# Designing an antibody against a phage DNA-binding protein

The target is a DNA-binding protein, or possibly one domain of it, from an uncultured Caudovirales phage. The site is largely helical, with some loop residues, and mixes charged, polar and hydrophobic side chains.

Target sequence: MISLDAKRIVKRFGGRIELWRRLSANGQHISVKTIEKWMERNSIPSARLLILMDLAKKEKLPLDLDEYTIKSK

Starting antibody Fv: VH: EVQLVESGGDLVKPGGSLKLSCAASGFTFGSYDMSWVRQTPDKRLEWVATISDRSLFIYYPDSVKGRFTISRDNAKNTLYLQMSSLKSEDSAMYYCARDSKSQDIPFAYWGQGTLVTVSA VL: DIVMTQSPSSLTVTAGEKVTMSCTSSQSLFDDDDGKNYLTWYQQKPGQPPKVLIYWASTRASGVPDRFTGSGSGTDFTLTISSVQAEDLAVYYCQNSFGDTLTFGGGTKLELK

A model of the two together, with the target as the first chain:
Amino acid sequence: MISLDAKRIVKRFGGRIELWRRLSANGQHISVKTIEKWMERNSIPSARLLILMDLAKKEKLPLDLDEYTIKSK
Amino acid sequence: EVQLVESGGDLVKPGGSLKLSCAASGFTFGSYDMSWVRQTPDKRLEWVATISDRSLFIYYPDSVKGRFTISRDNAKNTLYLQMSSLKSEDSAMYYCARDSKSQDIPFAYWGQGTLVTVSA
Amino acid sequence: DIVMTQSPSSLTVTAGEKVTMSCTSSQSLFDDDDGKNYLTWYQQKPGQPPKVLIYWASTRASGVPDRFTGSGSGTDFTLTISSVQAEDLAVYYCQNSFGDTLTFGGGTKLELK
């Protein structure tokens, strides 16, 4: 099974609260609880993952998904 | 039956410290987020701190950040709130609260509270 | 912080009357991902801790009578009690769990004439 290390991705953006603030500032209306669910499930919906990749690109630190892939049994 | 019993409330002087405890029973304590919520004498409710089931998330409002520390001991089914640099505006009834996992209710169950009075 | 504003601050009613109270938020509580409003209503009777009535703006918690109805979306929310009973005399609070702080409204106190 392959999944995303959502905890490391969120940490890269400064944590769940900082990511929430950045998403809100960019017109993305999702709750802090939604971000916490991503971290608990090691899964981010594809539409939201694209938003995170765009945020990372705008900050000139592109998100390399291979670095955040979890392979499990 | 979910039970939450707070203790440790007391009269303290400004600048003092106090540690609150919340004993939990009737549910799997380690599976739930826990919070402290306070009610001031004017009956306003204010969230004070939240800690996730495995301490992955800990967060505070600015009013207590740096002065209060939430912690938990899942082996003892106990939630703690360490308060320092206490101010008169911290005087309140302090409630321990448990979330609902799937219903997104941060304060789904409440204890009876423990009274903290900060007075010179 | 998301500011929660409740009105009126108090209501005096006769048993059996319909009661409506308002809660507004300074920002939308509607989550674009799951389509839910992160708004909870609590009831606090004298000498007791608060109790959940309504979550996700309109879903009744277990054991809550169907005379309690939550409605609204985004920034404007309403709690309605279709026929007030004596045991409904309490303070009612709304609460945001959408943003980075979990903020409460100032409460609406319900009293009997």
């Amino acid at each position: 099974m392959i999944s995303l290390d959502a905890k490391r991705i969120v940490k890269r953006f400064g944590g769940r609260i900082e990511l929430w603030r950045r998403l809100s500032a960019n017109g993305q209306h999702i709750s802090v609880k939604t971000i916490e669910k991503w971290m608990e499930r090691n899964s981010i919906p594809s539409a939201r993952l694209l938003i995170l990749m765009d945020l990372a690109k705008k900050e000139k630190l592109p998100l390399d998904l291979d670095e955040y892939t979890i392979k499990s049994k | 039956e979910v039970q939450l019993v707070e203790s440790g409330g007391d009269l303290v002087k400004p600048g003092g410290s106090l540690k609150l405890s919340c004993a939990a029973s009737g549910f799997t304590f380690g599976s739930y987020d826990m919070s402290w919520v306070r009610q001031t004498p004017d009956k306003r409710l204010e969230w004070v701190a939240t800690i996730s089931d495995r301490s992955l998330f800990i967060y505070y409002p600015d009013s207590v950040k740096g002065r209060f520390t939430i912690s938990r001991d899942n082996a003892k089914n106990t939630l703690y709130l360490q308060m320092s640099s206490l101010k008169s505006e911290d005087s309140a009834m302090y409630y321990c609260a448990r979330d609902s996992k799937s219903q997104d209710i941060p304060f789904a169950y409440w204890g009876q509270g423990t009274l903290v009075t900060v007075s010179a | 912080d998301i500011v929660m504003t409740q009105s009126p601050s108090s209501l005096t009613v006769t048993a059996g009357e319909k009661v409506t109270m308002s809660c507004t938020s300074s920002q939308s509580l509607f989550d674009d991902d799951d389509g839910k409003n992160y708004l909870t209503w609590y009831q606090q009777k004298p000498g007791q801790p608060p109790k959940v009535l309504i979550y996700w703006a309109s879903t009744r918690a277990s054991g809550v009578p169907d005379r309690f109805t939550g409605s609204g979306s985004g920034t404007d929310f309403t709690l309605t009690i279709s026929s007030v009973q004596a045991e409904d005399l309490a303070v009612y609070y709304c609460q945001n769990s959408f943003g980075d702080t979990l903020t409460f409204g100032g409460g609406t106190k319900l009293e009997l004439k």

All structures and binding changes here come from a computational model that assesses predicted interfaces, and none is measured. Antibody residues are labelled heavy or light and numbered sequentially along each chain. Each trial is compared with the current lead, initially the starting design.

## CDR-L1, CDR-L3 and CDR-H2

Q: What does light D31Q do in CDR-L1?

A: It is predicted to be severely damaging. The aspartate rests against target I30 and hydrogen-bonds to target T34 and S31, including the serine's backbone. The variant has no reliable pose, perhaps because a longer, neutral side chain cannot reproduce this network.

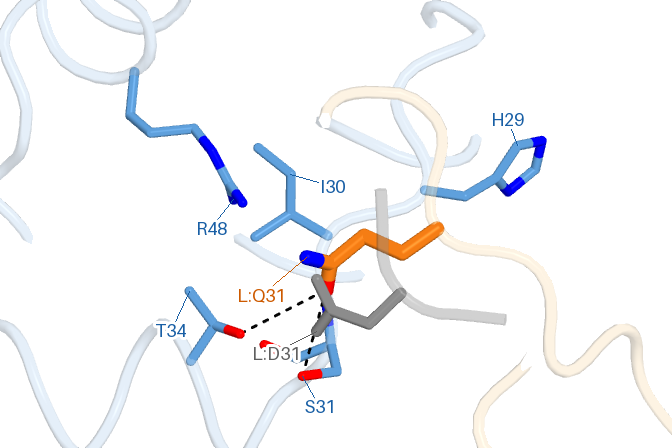
Light D31Q beside target I30, S31 and T34, with the old side chain gray, the new one orange and target residues blue. The close-ups each come from a single predicted structure, whose polar contacts are dashed; the text goes by what most predictions agree on, which may be fewer bonds.

Q: How does light G99M fare in CDR-L3?

A: It ranks far lower. Glycine just grazes target W20 and V32, and the methionine variant cannot be placed confidently. There may be too little room for a large side chain.

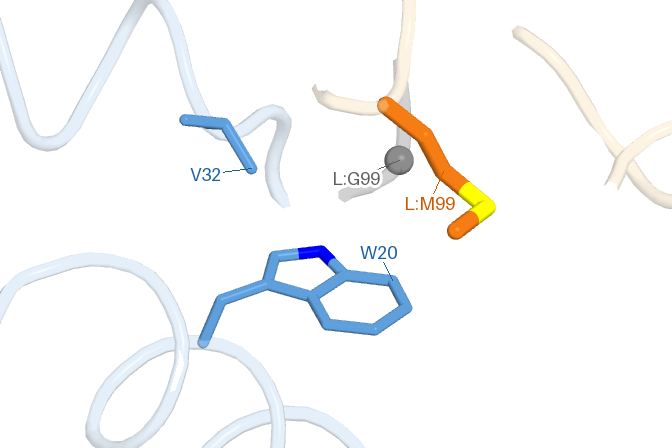
Light G99M beside target W20 and V32.

Q: What about heavy F57L / light F98R, in CDR-H2 and CDR-L3?

A: The pair is predicted to destabilize the complex greatly. Heavy F57 lies against target R16 and M39, while light F98 covers target W20, H29, I30 and S31 and pairs its backbone with target V32. No dependable pose emerges. Trading that broad aromatic contact for a charge looks costly, but neither mutation is tested alone.

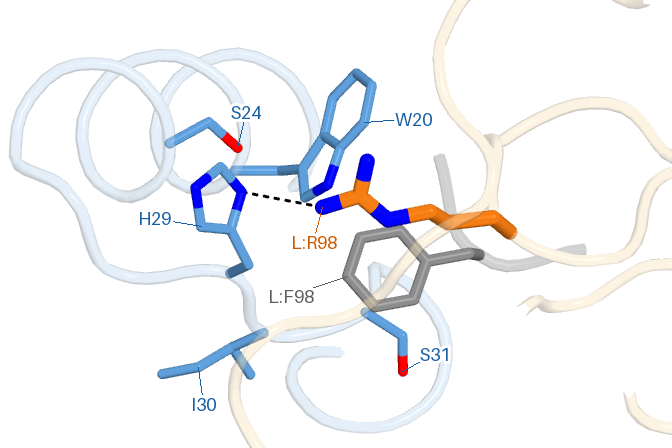
Light F98R beside target W20, H29, I30 and S31.

Q: In the same loops, what follows from heavy L56M / light D100M?

A: The design ranks much lower. Heavy L56 has no lasting contact, whereas light D100 meets target I17 and W20 and forms a salt bridge with target R21. The variant's pose is uncertain, and losing that charge pair is a plausible cause.

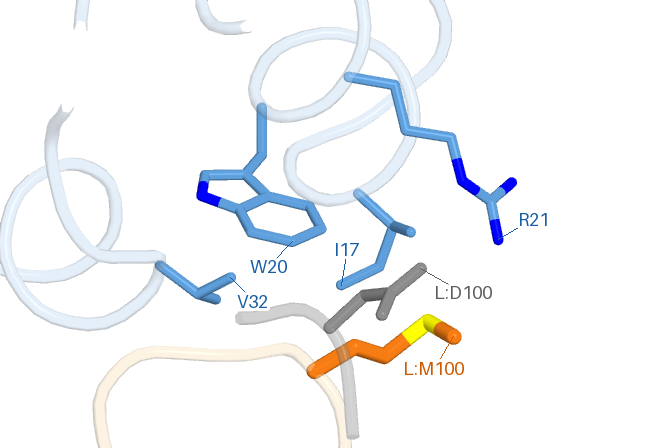
Light D100M beside target I17, W20 and R21.

Q: What does light D33E / light D34Q do in CDR-L1?

A: It is predicted to be advantageous and becomes the current lead. Light E33 keeps the salt bridge to target R48 and contact with target T34, exchanges target I30 for W38 and P45, and hydrogen-bonds to that tryptophan. Light Q34 hydrogen-bonds to target T34, which the aspartate only brushed. Together, the longer side chains apparently outweigh a lost hydrogen bond between light Y38 and target K37.

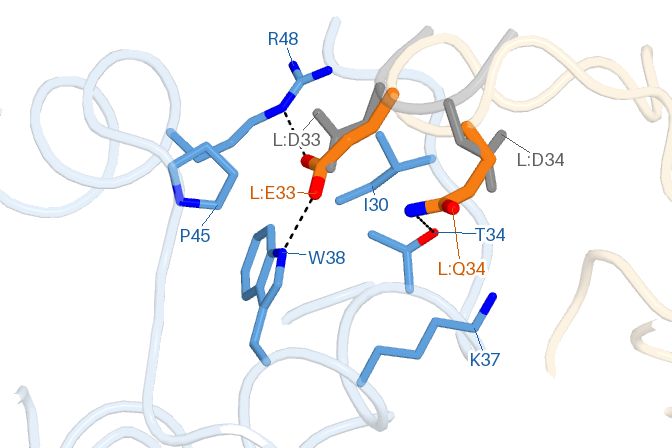
Light D33E / light D34Q beside target T34, W38, P45 and R48.

Q: How does the CDR-L3 charge reversal light D100R fare?

A: It ranks lower. Arginine still meets target I17 but loses target W20, and the salt bridge to target R21 gives way to neighbouring positive charges. Repulsion probably contributes, despite a new hydrogen bond from heavy Y59 to target R16.

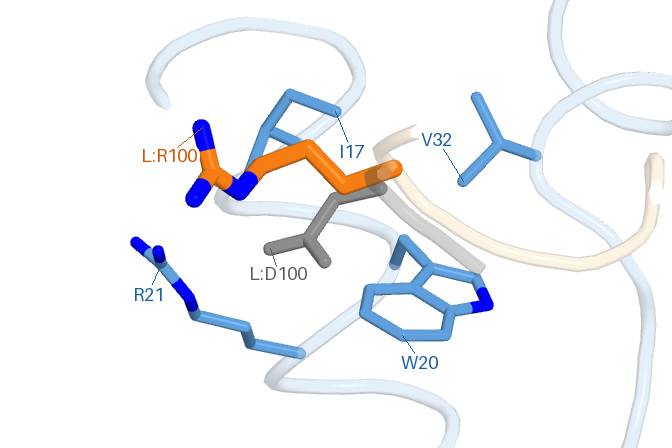
Light D100R beside target I17, W20 and R21.

## CDR-H3

Q: What does lengthening an acid through heavy D99E do?

A: It is predicted to be tolerated, with no clear change, so the current lead stays. Either acid only skims target K33, and the extra methylene adds no interaction.

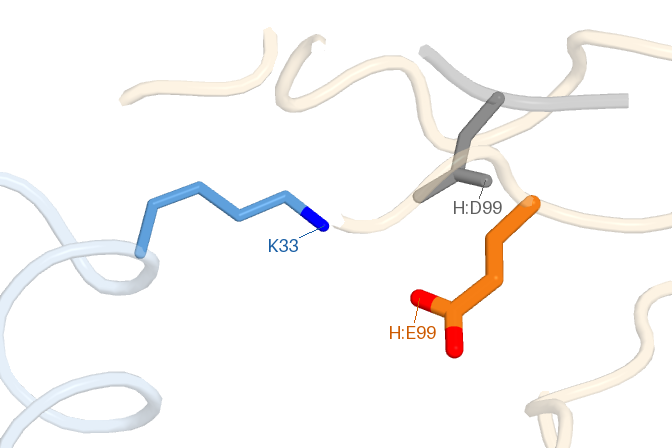
Heavy D99E beside target K33.

## CDR-L1 and CDR-H2

Q: What is the effect of light Q34K in CDR-L1?

A: Strong destabilization is predicted. Glutamine hydrogen-bonds to target T34, while the lysine variant finds no convincing pose. A positive charge may be unwelcome so near target K37.

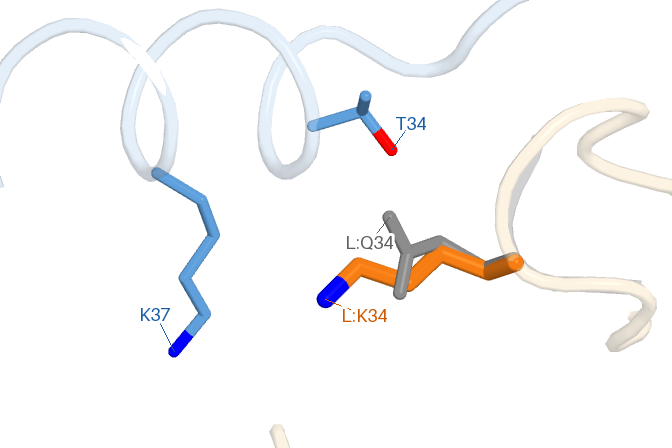
Light Q34K beside target T34 and K37.

Q: How does heavy Y59S / light D31H fare, in CDR-H2 and CDR-L1?

A: It ranks far lower. Heavy Y59 only grazes target R16 and E36 here, but light D31 hydrogen-bonds to target S31 and T34. The variant cannot be positioned reliably. The earlier light D31Q result casts suspicion on losing the aspartate, although the serine may contribute.

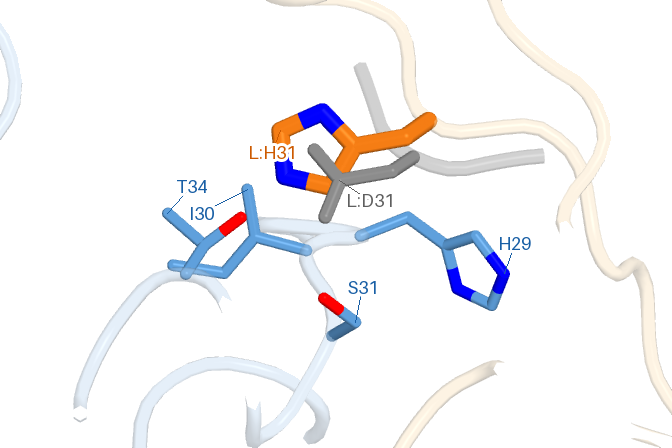
Light D31H, laid onto the earlier design's pose, beside target I30, S31 and T34.

Q: What about light D32Q / light Y38D, both in CDR-L1?

A: This combination is predicted to be damaging. Light Q32 retains the backbone pairing with target H29 and adds another hydrogen bond there. Light D38 gains a hydrogen bond to target S31 but gives up the tyrosine's packing against target K33, which may matter more.

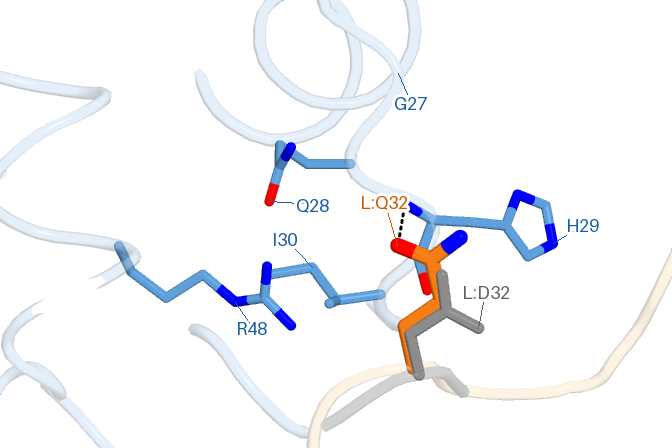
Light D32Q beside target Q28, H29 and I30.

Q: What does light D32P do?

A: It ranks lower. The backbone hydrogen bond from this position to target H29 disappears, plausibly because proline has no amide hydrogen and constrains the loop. Light F30 picks up a hydrogen bond to that histidine, but light E33 loses target P45.

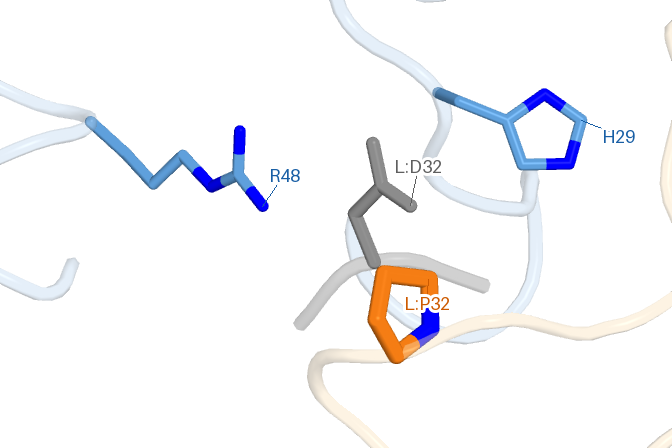
Light D32P beside target H29 and R48.

Q: How does heavy L56V / light Y38W fare?

A: It is predicted to destabilize the complex. Heavy position 56 still lacks a steady contact. Light W38 keeps target K33 and adds target S31 and K37, with a hydrogen bond to the serine, while heavy D33 comes near the similarly charged target E40. These contacts do not clearly explain the result.

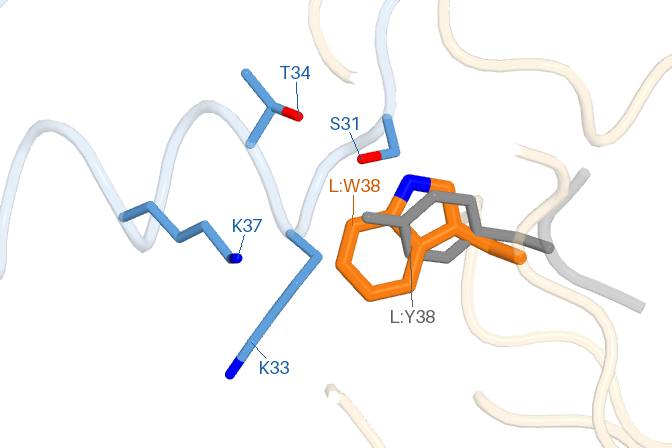
Light Y38W beside target S31, K33 and K37.

Q: What happens with heavy F57E in CDR-H2?

A: It is predicted to stabilize the complex and joins the current lead. Phenylalanine lay against target M39. Glutamate instead engages target R16 through packing, a salt bridge and a hydrogen bond to its backbone, suggesting that a complementary charge is worth more here than hydrophobic contact.

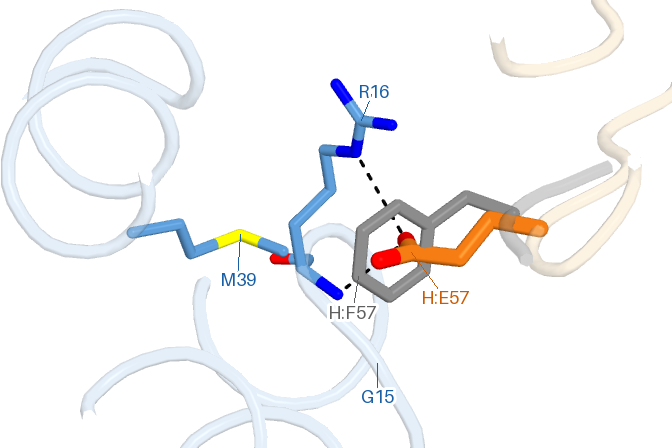
Heavy F57E, with the old binder laid onto the new pose, beside target G15, R16 and M39.

Q: What does light F30Y do in CDR-L1?

A: It ranks about level and is not kept. Both rings make only glancing contact with target H29, and the added hydroxyl finds no partner on the target.

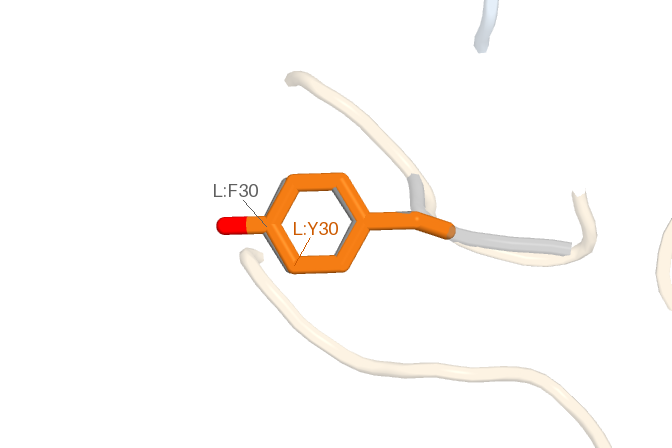
Light F30Y, with no target residue close enough to be drawn.

## Across the light and heavy loops

Q: How does light D32T / light D100V fare, in CDR-L1 and CDR-L3?

A: It is predicted to be highly damaging. Light T32 lets go of target H29, and light V100 keeps target I17 and W20 but cannot form the salt bridge to target R21. Heavy D104 also loses its packing with target K33. A hydrogen bond gained between light Q34 and target T34 seems insufficient compensation.

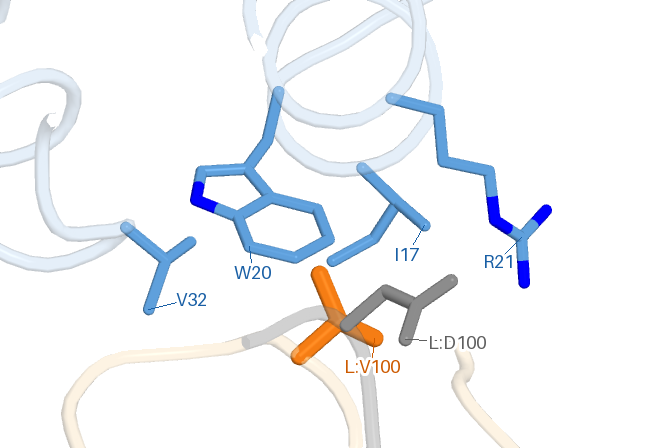
Light D100V beside target I17, W20 and R21.

Q: In the same loops, what about light Y38R / light S97G?

A: The pair ranks far lower. Light Y38 sits against target S31 and K33, and light S97 brushes that lysine. No trustworthy pose results. Arginine might repel the lysine, or glycine might loosen CDR-L3.

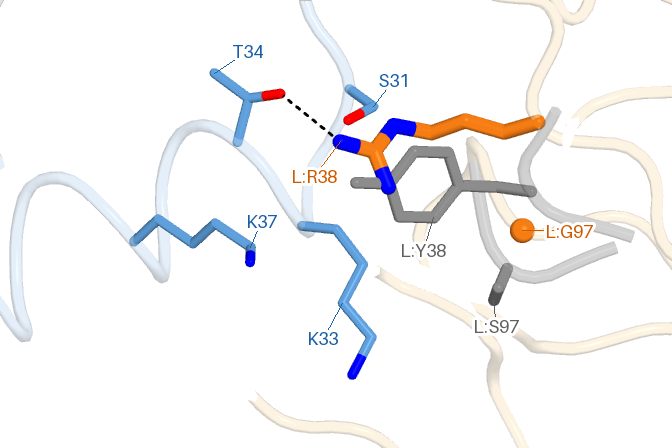
Light Y38R / light S97G beside target S31, K33 and K37.

Q: What does heavy Y59I do in CDR-H2?

A: The prediction is neutral, and tyrosine stays. Isoleucine keeps the contact with target I17 but drops target R16, while heavy E57 gains target G15, possibly an even trade.

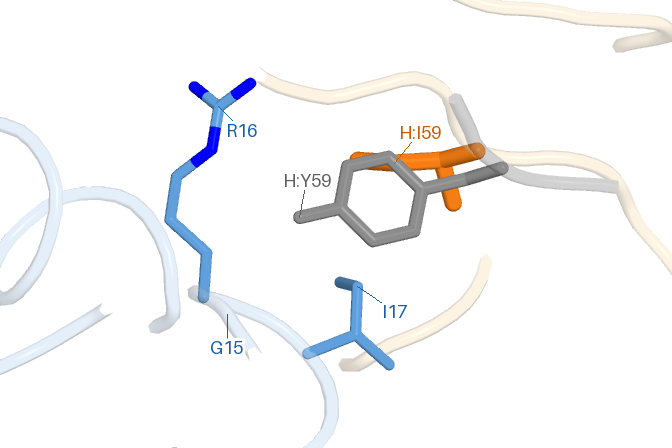
Heavy Y59I beside target G15, R16 and I17.

Q: How does heavy D99E / light Y38Q fare, in CDR-H3 and CDR-L1?

A: It ranks higher and becomes the current lead. Light Q38 preserves the packing against target S31 and K33. Heavy position 99, previously without steady contact, now lies near the like-charged target E36, but heavy K101 gains a salt bridge to target E40. Heavy D99E alone was neutral in an earlier lead, hinting that the gain comes from the glutamine or the combination.

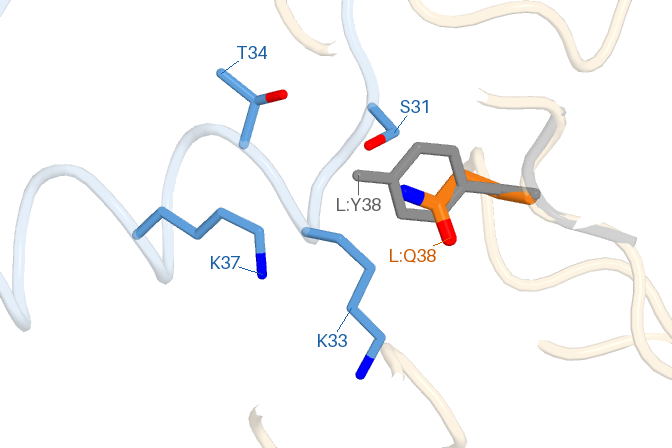
Light Y38Q beside target S31, K33 and K37.

## The whole interface

The best design carries heavy F57E / heavy D99E / light D33E / light D34Q / light Y38Q. It ranks far higher than the start, and its interface is predicted with confidence.

Its sequence: VH: EVQLVESGGDLVKPGGSLKLSCAASGFTFGSYDMSWVRQTPDKRLEWVATISDRSLEIYYPDSVKGRFTISRDNAKNTLYLQMSSLKSEDSAMYYCARESKSQDIPFAYWGQGTLVTVSA VL: DIVMTQSPSSLTVTAGEKVTMSCTSSQSLFDDEQGKNQLTWYQQKPGQPPKVLIYWASTRASGVPDRFTGSGSGTDFTLTISSVQAEDLAVYYCQNSFGDTLTFGGGTKLELK

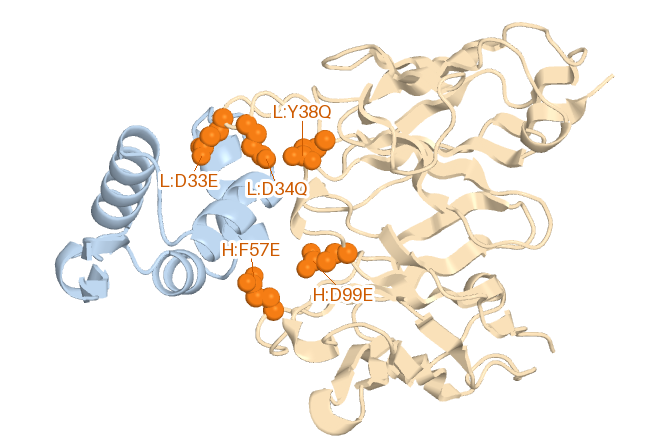
The final complex, with the target pale blue, the binder pale orange and side chains that differ from the start as orange spheres.

The predictions favor acids facing the target's arginines: heavy E57 for target R16, light D100 for target R21 and light E33 for target R48. Heavy D104 and K101 add salt bridges to target K37 and E40, respectively.

Along target H29 to T34, they favor a short aspartate at light 31, a backbone that can pair with the histidine at light 32, and glycine at light 99. The best design also keeps the broad aromatic contact of light F98 and has neutral glutamines at light 34 and 38, each adopted as part of a pair.

The predictions argue against positive charge at light 34 or 100, proline at light 32 and bulk at light 99. Charged residues or tryptophan at light 38, and arginine at light 98, also look unfavorable, though that evidence comes only from paired mutations.